Target, the chemotaxis protein CheW from Amphritea (possibly one domain of it): SDLHRVPSPVPDVDPDRVPEPEPEPEPAPAPQPEPVVAAQPLQCLLVKMYGVKLALPIEYLQGAHDISAMKLGLHHDAEWILGSYDESGTLVDVVDTGMWIIPERYDPAKASYTELVKFKGEPWAMTIDSMLDSQAIDESLITWNNNSKARPWLLGTCMQYQCAVINVPALLAGFNAALHP

Starting design, a 68-residue minibinder: REDRERLEARFRLAAKLLARSALRVEDEAERRRELEELYRAFLSSPRYRKAFLPRTMDLDEFIEWIQE

In silico complex, binder last:
Amino acid sequence: SDLHRVPSPVPDVDPDRVPEPEPEPEPAPAPQPEPVVAAQPLQCLLVKMYGVKLALPIEYLQGAHDISAMKLGLHHDAEWILGSYDESGTLVDVVDTGMWIIPERYDPAKASYTELVKFKGEPWAMTIDSMLDSQAIDESLITWNNNSKARPWLLGTCMQYQCAVINVPALLAGFNAALHP
Amino acid sequence: REDRERLEARFRLAAKLLARSALRVEDEAERRRELEELYRAFLSSPRYRKAFLPRTMDLDEFIEWIQE
């Protein structure tokens, strides 16, 4: 419940935050660009799926579960929804992550899903092969996605951790749009 | 054919995933009841019942097949 904030690249001054006193810059009176304010590192859960590492910003995650511990039922209809389970009276739909994220590599015969990741605040979960670890990813290490129309769920890539960083709000918007066209 | 092979592979993936919790149930009668519930859900699915039609797989065959 404490993971819903994403420090975006937009610089922000919060009125509840005590402003830092600025050190005086050296006197070099050339025109200077605005300093780029470093964002806080993005706190991510790294997961593996079809041989691809995904970085999921933790603020959007409710938790992860072993599939064998979940009573999944068949959700009637959509190919990309593998099934659903009840969570405190709410039906949570389970997305086939490989079909959604990497359709070009997708092969149901090669799936090795063992766990689900439940998203916070929405009735969606998605399949993964396994959790790896938590990793704080400095935004300077992210190569941002230039083609958000093709893959709006892709925030960018990080070569240092060899992972795709996921834009969870965009991913969930895609799920909702596909289910309720 | 390829379309049929993809549908069957898709069906097998879904069936095996959804069956995992039922296969852990120790009581045989309860386990079978849960697997039958799953089997009937697949028979009722517009997407997956096409995978059943030529095979006419019964419940016992389904239970064996998902454990392979």
């Amino acid at each position: 419940s404490d993971l819903h904030r994403v420090p975006s690249p937009v610089p922000d001054v919060d009125p509840d935050r005590v402003p830092e006193p600025e050190p005086e810059p050296e006197p070099a009176p050339a025109p200077q660009p605005e300093p780029v304010v470093a964002a806080q590192p993005l706190q991510c859960l790294l997961v593996k799926m079809y041989g691809v590492k995904l970085a999921l910003p933790i603020e959007y995650l409710q938790g992860a579960h072993d599939i064998s511990a979940m009573k999944l039922g068949l959700h009637h209809d959509a190919e990309w929804i593998l099934g659903s389970y009840d969570e405190s009276g709410t039906l949570v739909d389970v997305v086939d992550t490989g079909m959604w994220i990497i359709p070009e590599r997708y092969d149901p015969a090669k799936a090795s899903y063992t766990e689900l990741v439940k998203f916070k605040g929405e009735p969606w979960a998605m399949t993964i092969d396994s959790m790896l670890d938590s990793q704080a990813i400095d935004e300077s290490l992210i190569t941002w996605n230039n083609n958000s129309k093709a893959r709006p769920w892709l925030l960018g890539t990080c070569m240092q951790y060899q992972c795709a960083v996921i834009n969870v709000p965009a991913l969930l918007a895609g799920f909702n749009a596909a289910l309720h066209p | 054919r390829e379309d049929r092979e993809r549908l069957e592979a898709r069906f097998r993936l879904a069936a095996k995933l959804l069956a995992r919790s039922a296969l852990r149930v120790e009581d045989e009668a309860e386990r079978r009841r849960e697997l039958e519930e799953l089997y009937r859900a697949f028979l009722s699915s517009p997407r997956y019942r096409k995978a059943f039609l030529p095979r006419t797989m019964d419940l016992d065959e389904f239970i064996e097949w998902i454990q392979e």

The site on CheW combines nonpolar residues, including Ile67, Leu72, Leu74, Leu82 and Pro108, with an acidic loop carrying Asp77 and Glu79. The binder meets it mainly through helix 1, with help from helices 2 and 3. All structures, and all judgments of whether binding rises, falls or holds, are computed rather than measured. Each variant is compared with the parent sequence, the best design up to that point.

## Variant 1

Engineered into the parent sequence, R20M, R24H and P46Y loosen predicted binding. Binder Met20 packs on target Ile67 and Ser68 but loses arginine's hydrogen bond to the Tyr113 backbone. His24 loses the bond to target Ser68, and Tyr46 only grazes target Asp77. The lost bonds may contribute, though no edit is isolated.

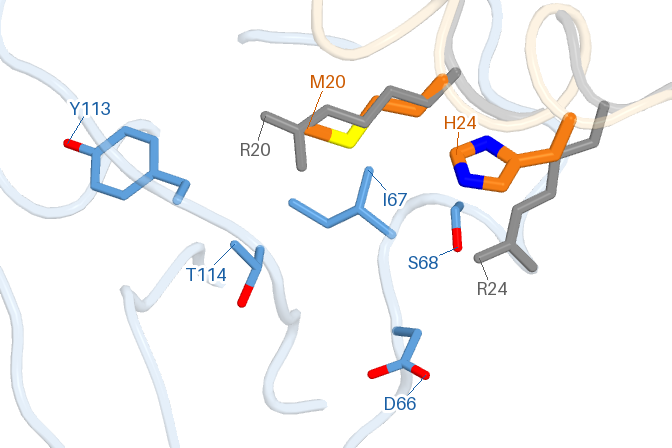
R20M and R24H near target Ile67, Ser68 and Tyr113, with old side chains gray, new ones orange and target residues blue. Throughout, dashed lines are the polar contacts of just the one model drawn; the text goes by what most predictions agree on, which may be fewer bonds.

## Variant 2

With R10N, A14K and R20A, predicted affinity increases. Binder Lys14 reaches much farther than alanine, hydrogen bonding to the target backbone at Ala78 and Ile81 and packing on Glu79 and Leu82. Its positive charge plausibly suits this acidic loop. Asn10 keeps the bond to the target Glu79 backbone but gives up the Asp96 salt bridge, while Ala20 retains only packing on target Ser68. All three edits pass into the parent sequence.

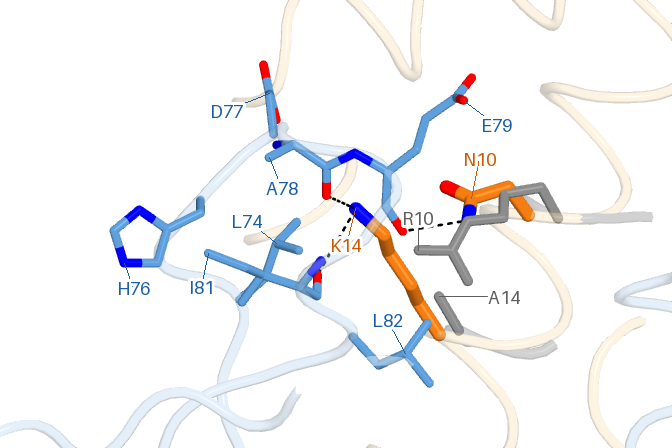
R10N and A14K near target Ala78, Glu79, Ile81 and Leu82.

## Variant 3

In the N10E, A20N variant, modelled recognition is poorer. Binder Glu10 loses the bond to the target Glu79 backbone and sets a negative charge beside that acidic side chain, so repulsion is a likely cause. Asn20 packs on target Ser68 as alanine does.

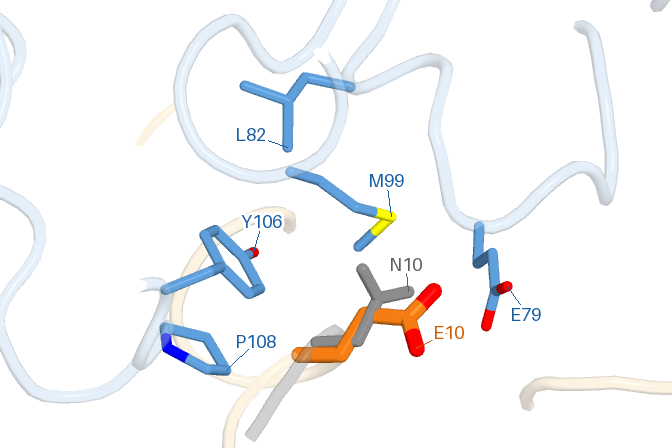
N10E near target Glu79, Leu82 and Met99.

## Variant 4

In the L13V, F42M variant, the computed interaction is greatly weakened. The shorter binder Val13 keeps target Pro108 and Ala111 but no longer reaches Leu82 or Tyr113. In helix 2, Met42 scarcely meets target Leu74, on which phenylalanine packs. Both edits thin the nonpolar contact, and either could account for the loss.

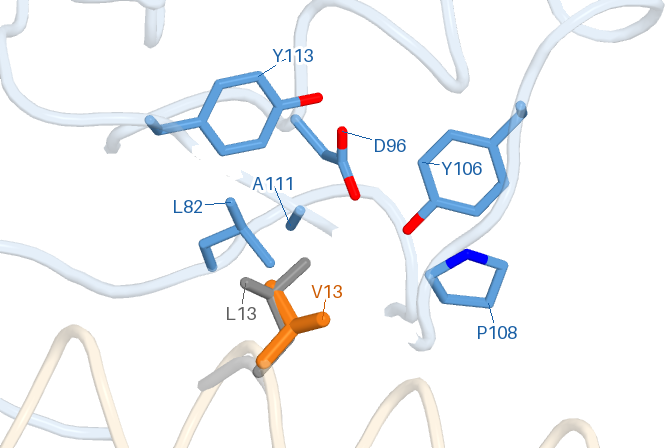
L13V near target Leu82, Pro108, Ala111 and Tyr113.

## Variant 5

Introducing K14E and S21V sharply loosens predicted binding. The complex cannot be modelled with confidence, so the new contacts are unknown. Binder Glu14 would bring a negative charge to the acidic loop, and the Val21 side chain could not replace serine's hydrogen bond to the target Met70 backbone.

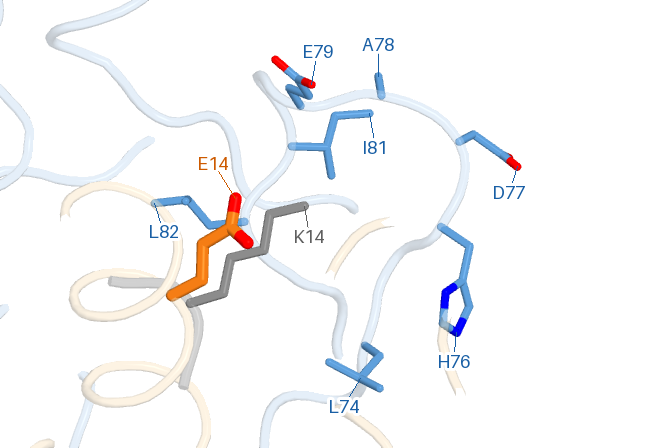
K14E with target Asp77, Ala78, Glu79 and Ile81.

## Variant 6

With K14A and S21A, affinity is expected to stay about level. Binder Ala14 keeps only packing on target Leu82, and Ala21 loses the bond to the Met70 backbone. New packing of binder Ala9 on target Ala109 and binder Pro46 on target Asp77 may compensate. The hydrogen bonds at 14 and 21 thus appear dispensable here. Neither edit is retained.

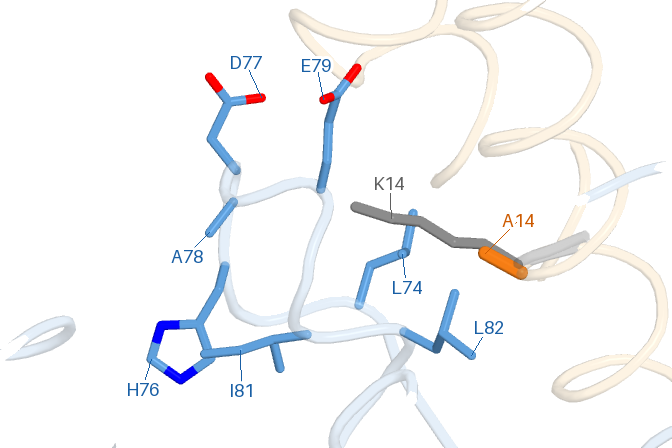
K14A near target Ala78, Glu79, Ile81 and Leu82.

## Variant 7

In the L17F, S21K variant, predicted recognition is better. Leucine at binder position 17 contacts target Ile67, Leu82 and Tyr113. Phenylalanine gives up Tyr113 but adds Leu72, Gly83, Val94 and Thr127, suggesting that its ring fills a largely nonpolar pocket more completely. Binder Lys21 packs on target Met70 in place of serine's hydrogen bond. The two edits, whose effects are not separated, join the parent sequence.

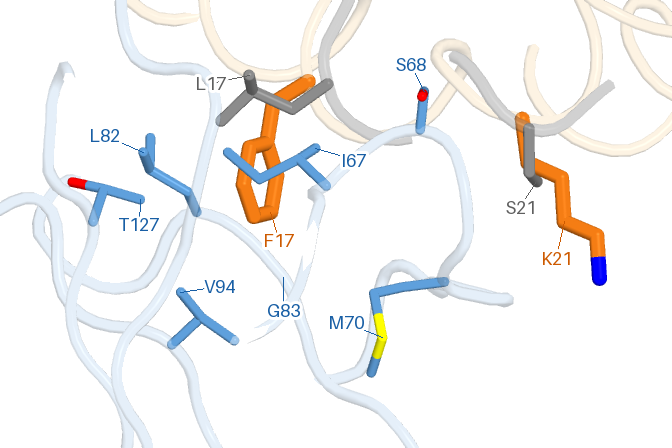
L17F and S21K near target Ile67, Met70, Leu82 and Val94.

## Variant 8

In the E2T, A41S, S44G variant, the modelled interaction is preserved. Binder positions 2 and 44 make no steady target contact before or after. Ser41 only brushes target Leu74, so alanine's packing there seems to matter little. The parent sequence stands.

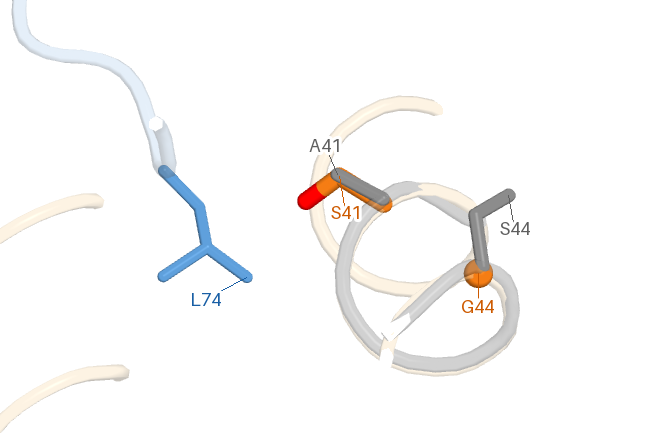
A41S and S44G with target Leu74.

## Variant 9

Built into the parent sequence, R4F, R6W and R40E loosen predicted binding. Binder Trp6 trades a salt bridge with target Glu79 for packing on Glu79, Met99, Tyr106 and Pro108. Positions 4 and 40 make no steady contact either way. Removing three arginines makes the binder more negative, which may be unfavorable near the acidic loop.

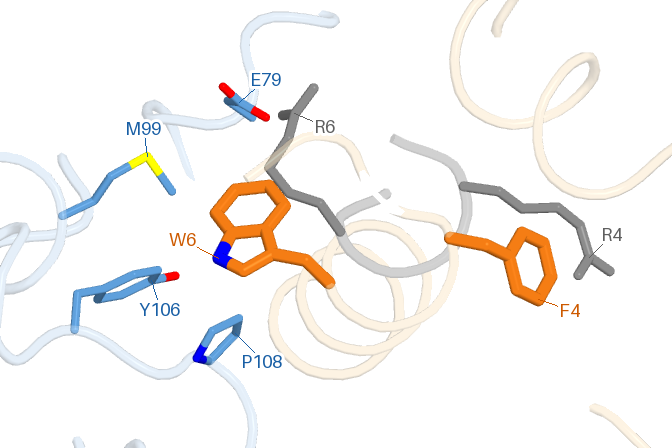
R6W and R4F with target Glu79, Met99, Tyr106 and Pro108.

## Variant 10

With R6W, A41S and W65M, computed affinity stays about the same. Binder Trp6 again exchanges the salt bridge for packing, Ser41 eases off target Leu74, and position 65 remains outside the interface. Since R6W is tolerated here, the loss in variant 9 probably involves R4F or R40E. No edit is kept.

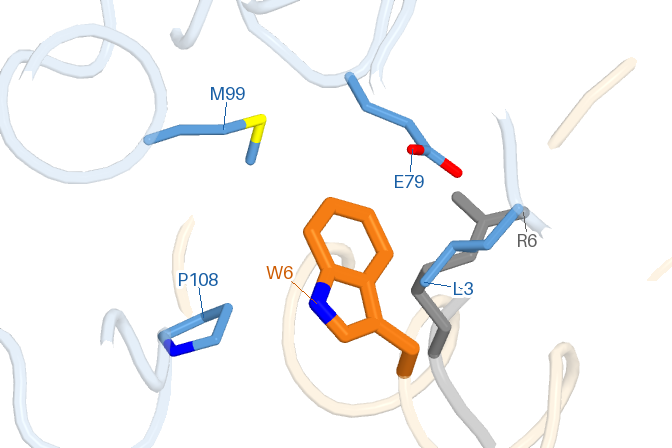
R6W near target Glu79, Met99 and Pro108.

## Variant 11

In the K14I, P46V variant, modelled recognition is far poorer. Binder Ile14 packs on target Leu82 but loses lysine's backbone bonds, which in this parent involve His76, Ala78 and Ile81. Val46, like proline, hardly touches target Asp77. Alanine at 14 is tolerated in variant 6, so lost bonds are an incomplete explanation. The branched isoleucine may fit badly, or losing proline may disturb helix 3.

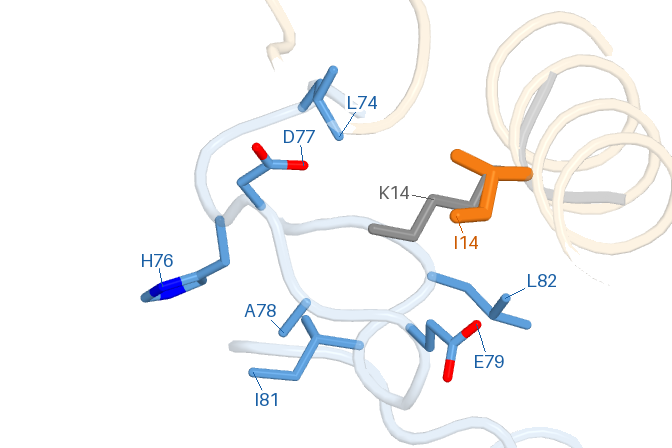
K14I near target His76, Ala78, Ile81 and Leu82.

## Variant 12

In the R6Y, A41E, Y48R variant, the predicted interaction is weakened. Binder Tyr6 replaces the salt bridge to target Glu79 with packing on Tyr106 and Pro108. Glu41 and Arg48 both lie against target Leu74, with position 48 leaving Asp77. Charged side chains may suit this leucine poorly, and binder Asn10, Lys14 and Ser45 each lose a hydrogen bond to the loop.

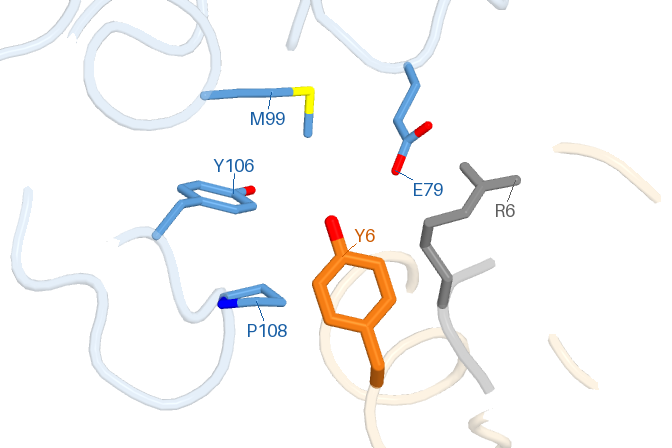
R6Y near target Glu79, Tyr106 and Pro108.

## Variant 13

Introducing A41S and F42L loosens computed binding. Both helix 2 positions go from packing on target Leu74 to skimming it. Because A41S is tolerated in variants 8 and 10, F42L is the likelier cause. Leucine, like methionine in variant 4, seems unable to replace the ring.

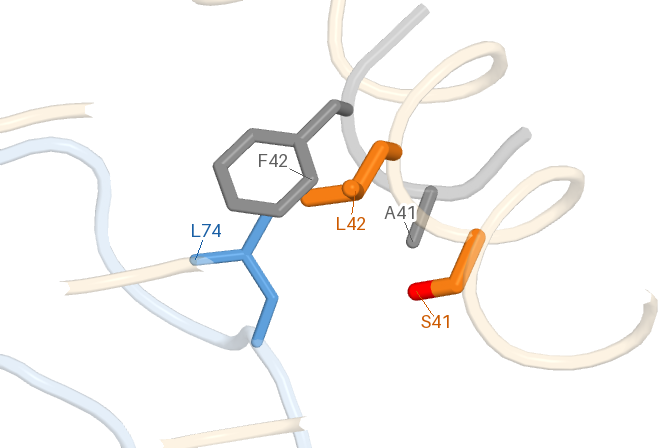
F42L and A41S with target Leu74.

## Variant 14

With L18Q and R47S, predicted affinity decreases. Binder Gln18 gains hydrogen bonds to the target backbone at Leu74 and Leu82 but stops packing on Leu74. Ser47 still bonds to target Asp77 but loses the Glu79 salt bridge, and binder Lys14 loses two backbone bonds. The new polar contacts apparently do not repay these losses.

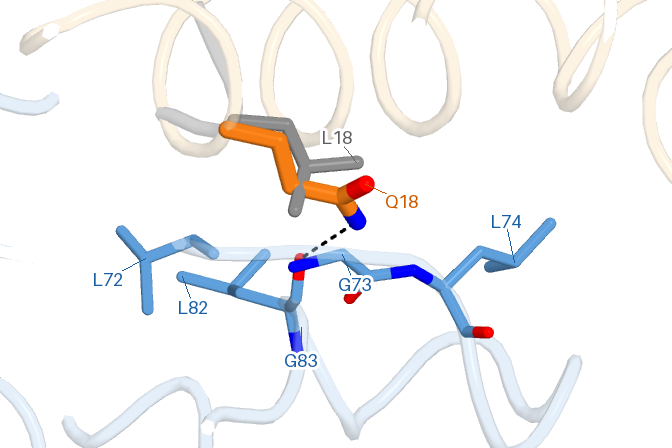
L18Q near target Leu72, Gly73, Leu74 and Leu82.

## Variant 15

In the F17L, A19G, K21S variant, modelled recognition is poorer. Binder Leu17 regains target Tyr113 but withdraws from Leu72, Gly83, Val94 and Thr127, while Ser21 restores the bond to the Met70 backbone. This reversal supports variant 7, although Gly19, which makes no steady contact, could also destabilize helix 1.

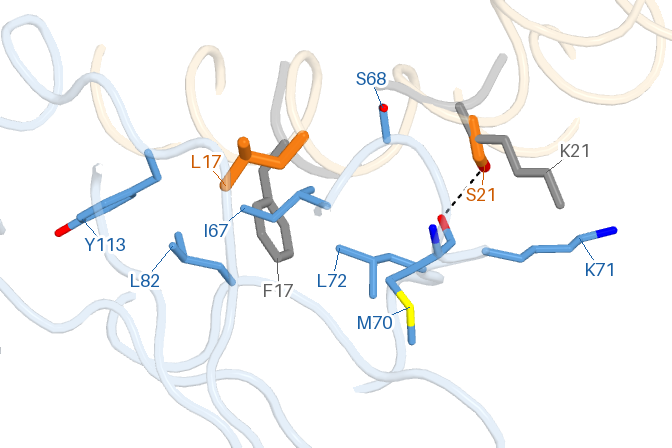
F17L and K21S near target Ile67, Met70, Leu72 and Leu82.

## Variant 16

In the R47P, Y48N variant, the computed interaction is weakened. Binder Pro47 loses arginine's bond to the target Asp77 backbone and its Glu79 salt bridge, while Asn48 still packs on Asp77. Binder Arg6 and Asn10 also disengage from target Glu79, suggesting that Arg47 helps hold the acidic loop.

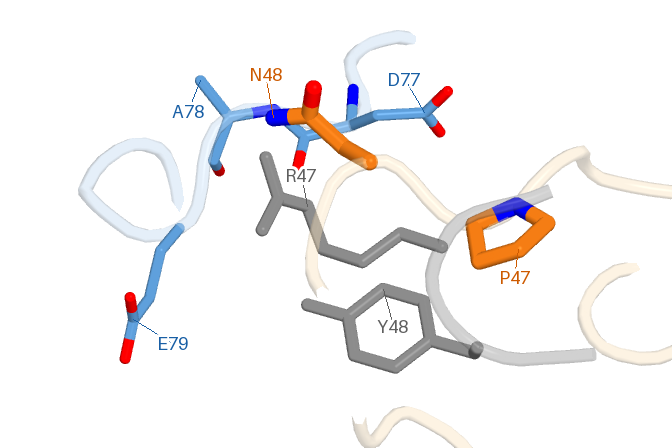
R47P and Y48N near target Asp77, Ala78 and Glu79.

## Variant 17

Engineered into the parent sequence, F17I and K21G loosen predicted binding. Binder Ile17 reaches only target Ile67 and Tyr113, and Gly21 has almost no contact with Met70. An underfilled pocket is a plausible cause, as is a glycine within helix 1.

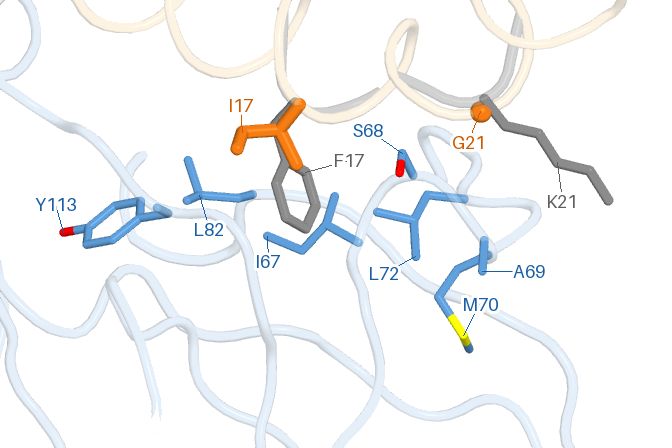
F17I and K21G near target Ile67, Met70, Leu82 and Tyr113.

## Variant 18

With N10S, R24K and P46M, affinity is expected to decrease. Binder Ser10 packs on target Pro108 and loses asparagine's packing and backbone bond at Glu79. Lys24 preserves the contacts with target Ser68, and Met46 makes no steady contact. Position 10 shows the clearest change, but replacing Pro46 may also contribute.

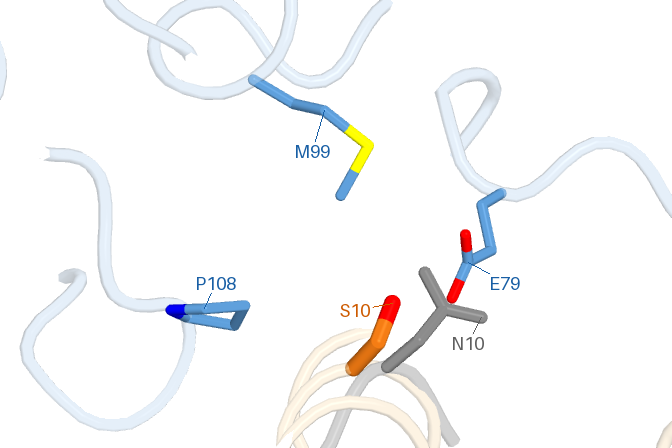
N10S near target Glu79, Met99 and Pro108.

## What the target favors

The best design is variant 7, which carries R10N, A14K, L17F, R20A and S21K. It is predicted to bind better than the starting design, and its interface is modelled with confidence.

Final sequence: REDRERLEANFRLKAKFLAAKALRVEDEAERRRELEELYRAFLSSPRYRKAFLPRTMDLDEFIEWIQE

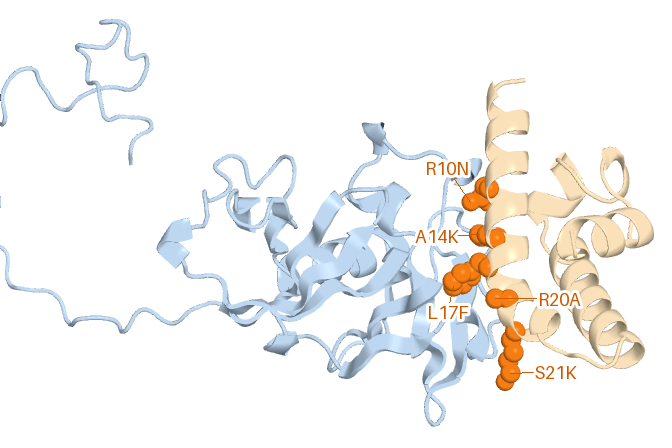
The final complex, with the target pale blue, the binder pale orange and side chains that differ from the start as orange spheres.

Most of these preferences are inferred from combined edits. The predictions favor large nonpolar side chains at the center of the interface: binder Phe17 between target Ile67, Leu72, Leu82 and Val94, binder Leu13 against target Leu82 and Pro108, and binder Leu18 and Phe42 against target Leu74. At the acidic loop they favor positive or neutral hydrogen-bond donors, namely binder Asn10, Lys14 and Arg47. At the edge, binder Ala20, Lys21 and Arg24 suit target Ile67, Ser68 and Met70.

The predictions tolerate tryptophan at binder position 6, serine at 41 and, in an earlier parent, alanine at 14 and 21. They disfavor variants with smaller side chains at 13, 17 or 42, acidic residues at 10 or 14, isoleucine at 14, glutamine at 18, or replacements for Pro46 or Arg47.